Mutating a helical minibinder against the sigma factor SigL

The target is SigL from Planctomycetota, an ECF sigma factor, one of the proteins that direct bacterial RNA polymerase to particular promoters. The site is mostly helical, mixing arginine and lysine with aromatic and aliphatic side chains, and it includes a short loop.

Target sequence: MTSTEFIQLLTSSQCRIYAYILSLTFDPDQAEDVLQQTNALLWEKADQFQPDTNFIAWSFRIAYFQVLAHRKTLQRERLIFDDEALQRIAETSKDCDDTFEARQRLLRECLEKLTDRHREFIRRRYQLGATLEKIALDTGTSVNAVKQLLFRARNALYRCVHALPDSEAAI

Starting minibinder, 79 residues: SMKDMLLGQIDQMYMMVDVYLDSGILNEEGLEEFRSLTKQLIEAKKEIEKLDPEKDAMKIQDIFEEVFDEYLKLRGKHL

Predicted structure:
């Protein structure tokens, strides 16, 4: 596969890779950091991609390991520093579909519009990955109360995200 | 719909569990527990697919949160 063909695959996949990372982190700022790290690694491993195989599945596999590495704050030093291809990929990612960037900004805006309590429970559950039991213990509530609050918080977030003109372009 | 979004998130967990199972980092217990989670994700998806997105909205999210809770537990335990 030529470098041009690989760049086209990577560029066309940016929104789906980001949405995948976002589903794992539930934090747009972390997802952006992990996407940058993932793009760098995909480029580094480009010669290992088998052209007859599913590029998205391969990319998601690599993205997952970058989420793990990001959480451990480990050992990404060489991935970040000396790759001119990384810079070109990052610039190409900024050319990702306008609807992608609009949805990212929308999610951030909608998270900010949640009540403080809704946003805190979203943070504990989805960004920090706490179990329902842990959240209930730490906040002095019941598991059923946590479920009810998360239900309202997710619905508020969903309604906010889908109230804007480009919400129909949902992934 | 919220139903479609939660089904999509179950699909993503399924893919992630598949990655973990292929990773080579799980011991025998981890392999067994993540394989059990694979079955739970399939069953949750089938159950949610039968439900009405509006009338059953709370039930749909309850099913999702239960498999998500198990997913988080196993991830924390083995990864």
């Amino acid at each position: 596969m030529t470098s041009t063909e690989f760049i086209q695959l990577l560029t066309s996949s940016q929104c789906r890779i980001y949405a995948y990372i976002l589903s794992l982190t539930f934090d747009p700022d972390q997802a952006e950091d992990v996407l940058q790290q993932t793009n760098a690694l995909l480029w580094e491993k480009a010669d290992q991609f088998q052209p007859d195989t599913n590029f998205i599945a391969w990319s998601f596999r690599i993205a997952y390991f970058q989420v793990l590495a990001h959480r451990k704050t480990l050992q990404r030093e060489r991935l970040i520093f000396d790759d001119e291809a990384l810079q070109r990929i990052a610039e190409t990612s900024k050319d990702c579909d306008d609807t992608f960037e609009a949805r990212q900004r929308l999610l951030r805006e909608c998270l900010e519009k949640l009540t403080d309590r809704h946003r805190e429970f979203i943070r504990r559950r989805y960004q920090l990955g706490a179990t329902l039991e842990k959240i209930a213990l730490d906040t002095g509530t019941s598991v059923n109360a946590v479920k009810q609050l998360l239900f309202r918080a997710r619905n508020a977030l969903y309604r906010c995200v889908h109230a804007l003109p480009d919400s129909e372009a949902a992934i | 719909s919220m139903k479609d979004m939660l089904l999509g998130q179950i699909d993503q967990m399924y893919m992630m569990v598949d990655v973990y199972l292929d990773s080579g980092i799980l011991n025998e217990e981890g392999l067994e527990e993540f394989r059990s989670l694979t079955k739970q994700l399939i069953e949750a998806k089938k159950e949610i697919e039968k439900l009405d997105p509006e009338k059953d909205a709370m039930k749909i999210q309850d099913i999702f949160e239960e498999v998500f809770d198990e997913y988080l537990k196993l991830r924390g335990k083995h990864l």

The binder meets the target mainly through its first and third helices. Every structure and binding outcome here comes from computation, not experiment. Each design is made from, and compared with, the current lead, meaning the best sequence so far.

1. The first design combines Leu72Tyr and Arg75Ala in the binder's third helix. Leu72 rests against target Gly129, while Arg75 grazes target Arg71. The pair is predicted to weaken binding, and the starting sequence remains the current lead. No reliable bound structure emerges. Glycine lets a neighbor approach the loop backbone closely, so tyrosine may be too bulky there, although the loss of Arg75 could also contribute.

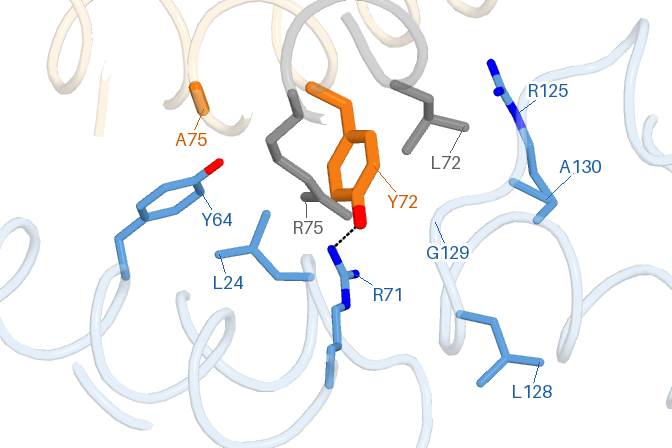
Leu72Tyr and Arg75Ala near target Gly129 and Arg71, with old side chains gray, new ones orange and target residues blue. Throughout, dashed lines are the polar contacts of just the one model drawn; the text goes by what most predictions agree on, which may be fewer bonds.

2. Leu6Arg changes a first-helix residue that lies against target Arg154, and Leu79Phe changes the binder's last residue, which brushes target Tyr64. Together they are predicted to weaken binding greatly, so neither is kept. The new contacts are uncertain. Repulsion between the introduced arginine and target Arg154 is a plausible cause, but this design cannot separate the two mutations.

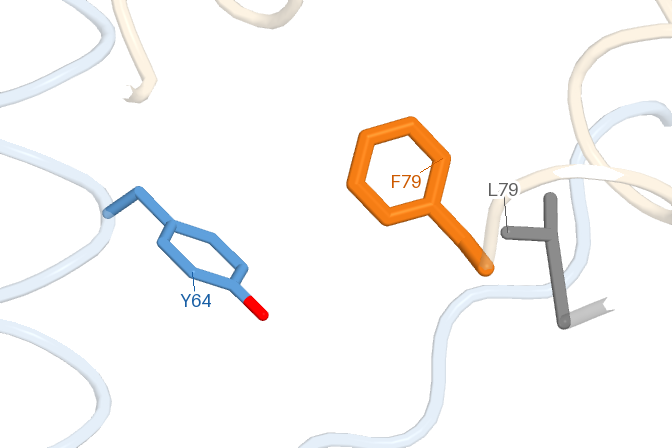
Leu79Phe beside target Tyr64.

3. Next come Tyr20Leu and Glu65Gly. In the first helix, Tyr20 makes only glancing contact with target Tyr64. In the third, Glu65 forms a salt bridge and a backbone hydrogen bond with target Arg125, and hydrogen-bonds to target Tyr126. Predicted binding weakens sharply, and the current lead stands. The model cannot place this binder with confidence. Glycine removes the carboxylate and tends to destabilize helices, making it the likelier, though unproven, cause.

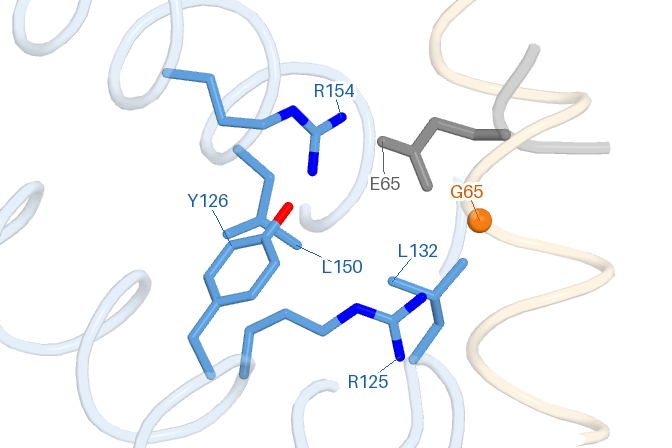
Glu65Gly with target Arg125, Tyr126 and Arg154.

4. Glu65Val replaces the same partner of target Arg125 and Tyr126, while Leu79Trp enlarges the terminal residue near target Tyr64. This combination is predicted to weaken binding severely and is dropped. Its bound arrangement is unresolved. Valine, like glycine, cannot form a salt bridge, which suggests that position 65 needs its charge, though both designs carry a second mutation.

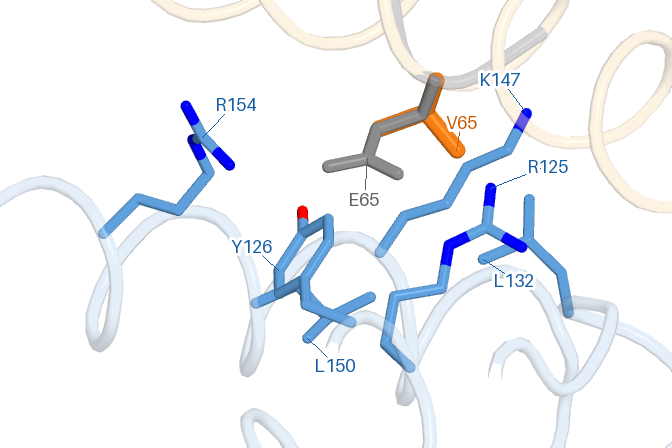
Glu65Val overlaid on the earlier design's pose, near target Arg125, Tyr126 and Arg154.

5. Asp69Thr is a single mutation in the third helix. Asp69 forms a salt bridge with target Arg125, sits against target Thr131 and Leu132, and hydrogen-bonds to the Leu132 backbone. On its own, the change is predicted to weaken binding greatly, so aspartate stays. There is no dependable structure to inspect, but neutral, branched threonine probably cannot replace a carboxylate that engages both an arginine and the target backbone.

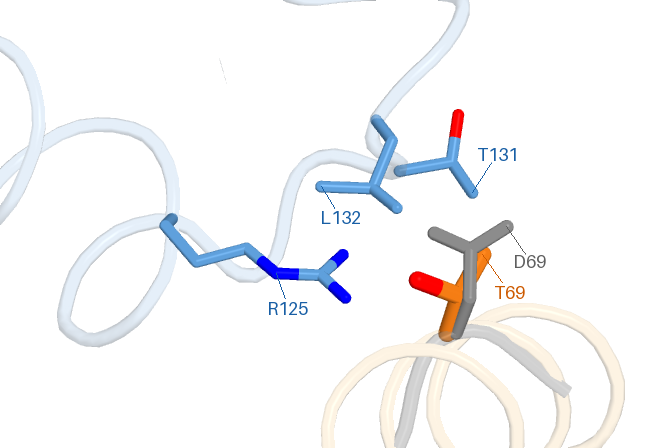
Asp69Thr on the earlier design's pose, with target Arg125, Thr131 and Leu132.

6. This design carries Asp22Ile and Glu66Lys. Asp22, in the first helix, has no consistent target contact, whereas Glu66, in the third, forms a salt bridge with target Lys147. Much weaker binding is predicted, and both mutations are discarded. The binder's placement is uncertain. Reversing the charge at position 66 could turn attraction into repulsion, although removing the acid at position 22 may also matter.

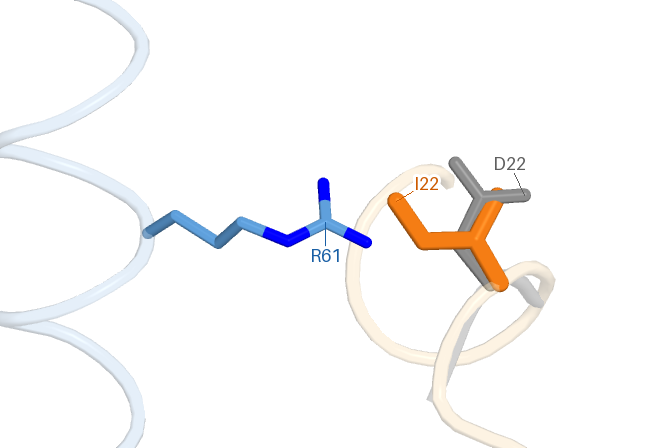
Asp22Ile on the earlier design's pose, near target Arg61.

7. Asp69Tyr puts an aromatic ring in place of the acid that contacts target Arg125, Thr131 and Leu132. It is predicted to weaken binding, leaving the current lead unchanged. No trustworthy pose is available to explain why tyrosine costs less than threonine. With both a small and a large neutral residue losing ground, the missing carboxylate is the likely common factor.

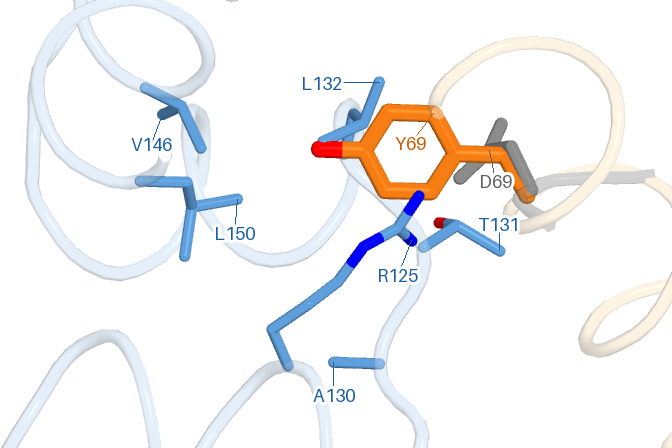
Asp69Tyr on the earlier design's pose, beside target Arg125, Thr131 and Leu132.

8. Leu72Gln alters only the residue that covers target Gly129. The prediction is weaker binding, so leucine is retained. Glutamine's contacts cannot be assigned reliably. Because it is similar to leucine in size but polar, the result suggests that this part of the target loop prefers a nonpolar neighbor.

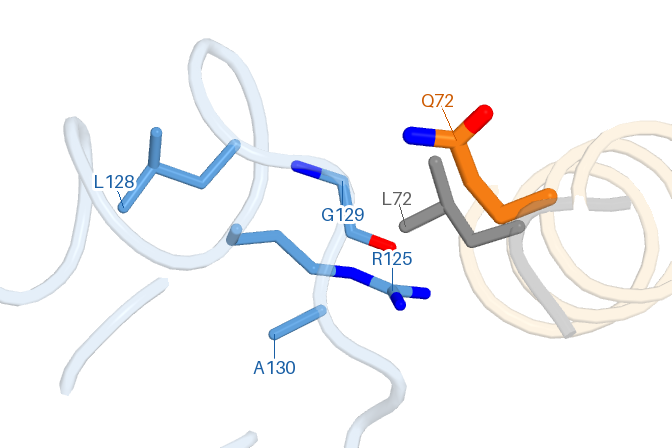
Leu72Gln near target Leu128, Gly129 and Ala130.

9. Phe68Ile and Lys73Leu both lie in the third helix, where Phe68 presses against target Arg125 and Tyr126, and Lys73 against target Thr131. These mutations are predicted to weaken binding and are set aside. The complex is too uncertain to read. A flat ring can cover arginine and tyrosine side chains in a way isoleucine may not, but the share due to Lys73Leu is unknown.

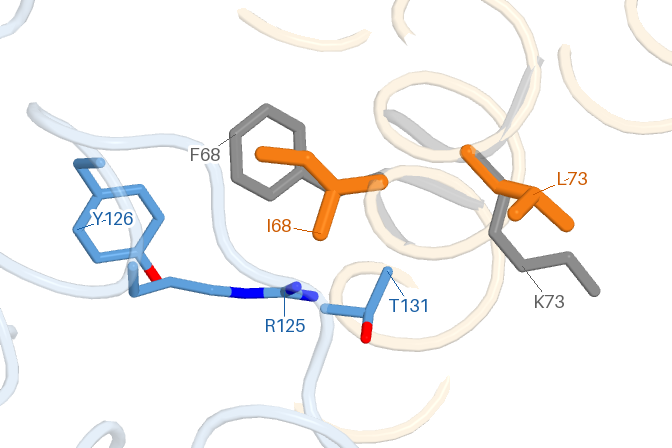
Phe68Ile and Lys73Leu on the earlier design's pose, with target Arg125, Tyr126 and Thr131.

10. Tyr20Ile replaces the first-helix tyrosine that skims target Tyr64. The mutation is predicted to strengthen binding, and this design becomes the current lead. Ile20 has no steady contact with the target, but the binder shifts. Target Arg154 gains a hydrogen bond from binder Gln61, packing from Phe64 and a salt bridge from Glu65, which gives up its hydrogen bond to target Tyr126. The benefit seems indirect: removing the ring may let the third helix settle around Arg154.

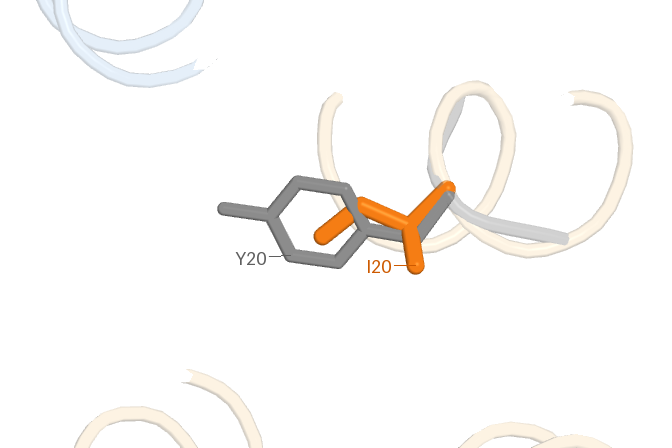
Tyr20Ile with the old binder overlaid on the new pose, and no target residue close enough to draw.

11. With Ile20 carried forward, Gln12Ile changes a first-helix residue that lacks a stable target partner. Predicted binding is essentially unchanged, and the mutation is not adopted. The pose moves, Ile12 lightly touches target Ser23, and binder Met5 loses its packing against target Tyr158. These small changes may roughly offset each other.

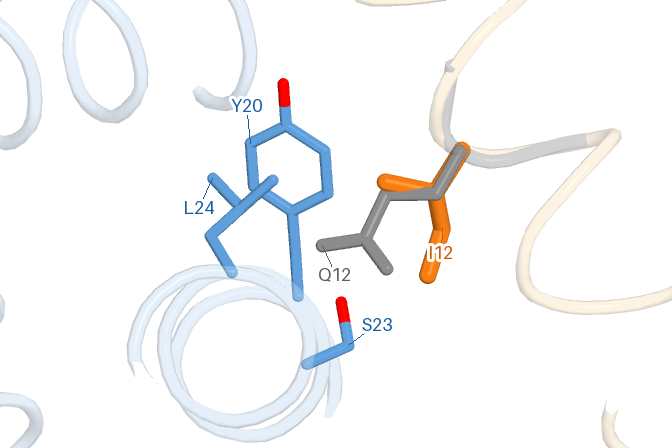
Gln12Ile near target Tyr20, Ser23 and Leu24, with the old binder overlaid on the new pose.

12. Gln9Met in the first helix is paired with Ala57Trp in the third. In the current lead, Gln9 hydrogen-bonds to target Tyr126, and Ala57 sits against target Phe151. The two are predicted to weaken binding substantially and go no further. Modelling yields no convincing complex. Methionine lacks glutamine's hydrogen-bonding amide, and tryptophan may be too large and rigid beside Phe151, so either could be responsible.

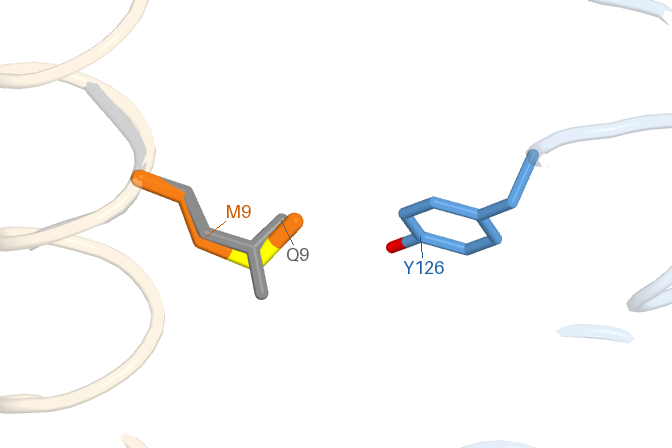
Gln9Met on the earlier design's pose, beside target Tyr126.

13. Ala57Met and Lys73Glu change the third-helix residues that contact target Phe151 and Thr131, respectively. This pair is predicted to strengthen binding, and both join Ile20 in the current lead. Met57 lies against Phe151, Glu73 has no persistent contact, and a shift in pose gives binder Asp62 a salt bridge with target Lys147. Flexible methionine may cover the ring better than alanine, and glutamate may suit the site's positive charge, but neither effect is isolated.

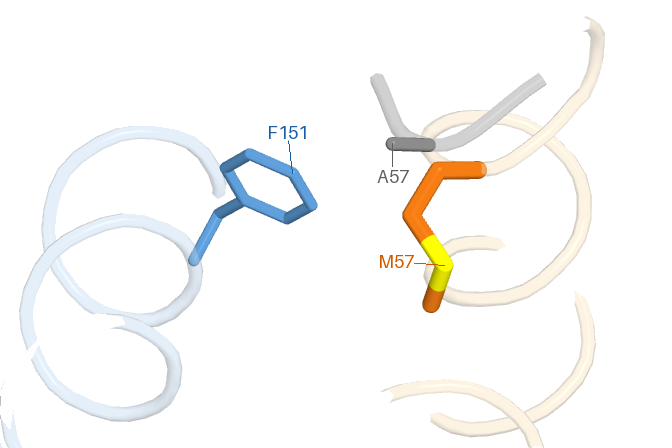
Ala57Met beside target Phe151.

14. Gln12Val and Phe64Leu follow. Gln12 now just reaches target Asp83, while Phe64, in the third helix, leans on target Arg154. A large loss of binding is predicted, so the current lead holds. No new contacts can be trusted. Since isoleucine was tolerated at position 12 in an earlier lead, suspicion falls more on losing the aromatic face beside Arg154, though valine is not cleared.

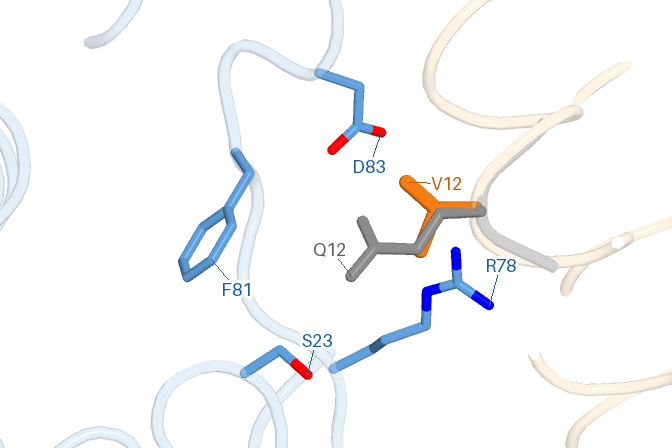
Gln12Val on the earlier design's pose, with target Ser23, Arg78, Phe81 and Asp83.

15. Leu72His is combined with Arg75Phe. Leu72 still covers target Gly129, and Arg75 makes faint contacts with target Tyr64, Gln75, Arg76 and Glu77. The mutations are predicted to weaken binding greatly, and neither is carried forward. The binder has no well-defined placement. Histidine, tyrosine and glutamine all add polarity at position 72, consistent with a preference for leucine, although Phe75 may add to this loss.

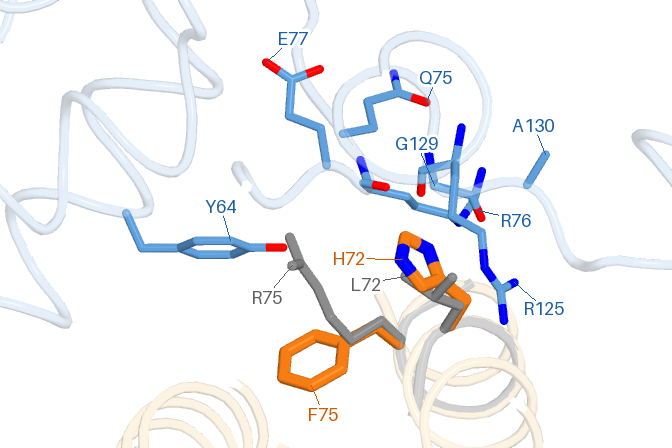
Leu72His and Arg75Phe on the earlier design's pose, near target Gly129, Tyr64 and Arg76.

16. Gln61Lys and Phe68Leu alter the central stretch of the third helix. Gln61 hydrogen-bonds to the backbone of target Lys147 and touches target Phe151, while Phe68 lies against target Arg125 and Tyr126. Binding is predicted to be far weaker, and the design is dropped. Its geometry remains unsettled. Lysine brings positive charge to an already basic patch, and leucine, like isoleucine before it, removes the ring at position 68; both may be costly.

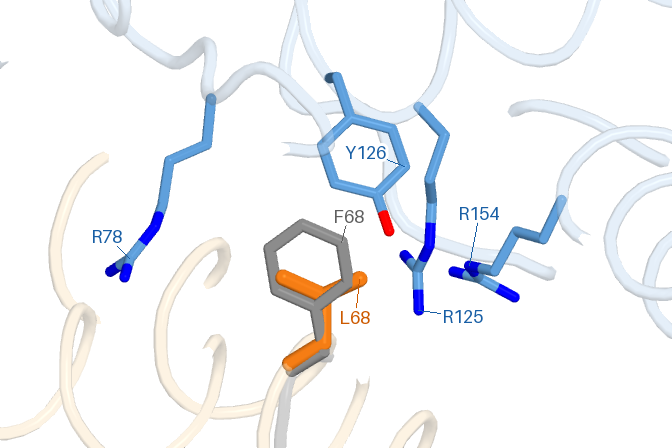
Phe68Leu on the earlier design's pose, with target Arg125, Tyr126 and Arg154.

17. Met5Val and Glu65Asp shorten one side chain in each contacting helix. Met5 currently rests on target Arg154, and Glu65 forms salt bridges with target Arg125 and Arg154 while touching target Leu132. Together the mutations are predicted to strengthen binding, and both enter the current lead. Val5 sits against target Tyr158. Asp65 keeps the glutamate's contacts and adds a backbone hydrogen bond to Arg125, while binder Gln61 gains packing against Arg154. Unlike glycine or valine at position 65, aspartate preserves the charge and may allow a closer fit, but Val5 could equally account for the gain.

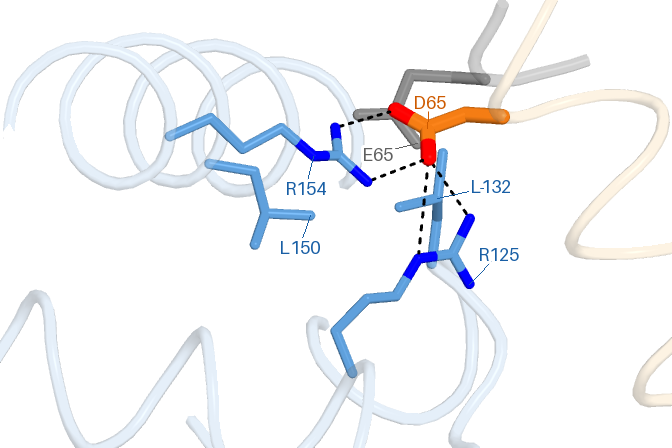
Glu65Asp with target Arg125, Leu132, Leu150 and Arg154.

Design 17 is the best overall. It carries Met5Val, Tyr20Ile, Ala57Met, Glu65Asp and Lys73Glu, has a confidently modelled interface, and is predicted to bind far more strongly than the starting minibinder.

Final sequence: SMKDVLLGQIDQMYMMVDVILDSGILNEEGLEEFRSLTKQLIEAKKEIEKLDPEKDMMKIQDIFDEVFDEYLELRGKHL

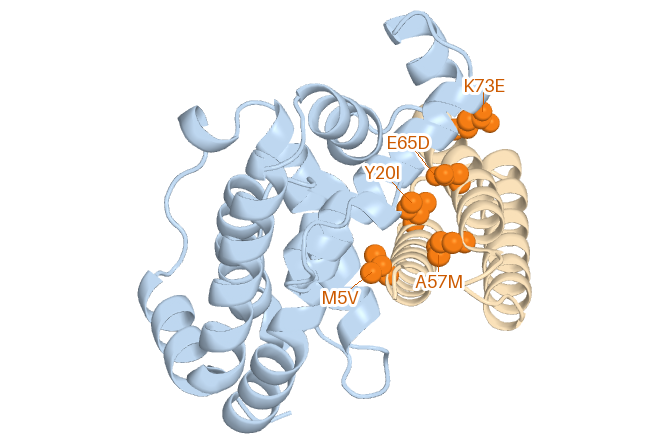
The whole final complex, with the target pale blue, the binder pale orange and side chains that differ from the start as orange spheres.

Against this target, the predictions favor a third helix that presents acids to the basic site. Binder Asp69 has the most direct support, since both single replacements fare worse; it links target Arg125 to the backbone of Leu132. Position 65 appears to need an acid too, with aspartate bridging target Arg125 and Arg154 in the best design. There, binder Asp62 and Asp22 also pair with target Lys147 and Arg61, respectively.

Around those charges, the predictions favor well-fitted nonpolar side chains: binder Leu72 over target Gly129, Phe64 against target Arg154, Phe68 against target Arg125 and Tyr126, Met57 and Met58 on target Phe151, and Met2 and Val5 on target Tyr158. Binder Gln9 and Gln61 supply neutral hydrogen-bonding groups. Apart from Leu72, these preferences rest on paired mutations or modelled contacts alone. Binder position 20 does better with isoleucine than tyrosine, apparently through the overall pose.

The predictions argue against neutral residues at binder position 69 and a polar one at 72. More tentatively, they disfavor removing the acid at 65, losing the rings at 64 and 68, placing tryptophan at 57, or adding positive charge at 6, 61 or 66, close to the target's Arg154 and Lys147.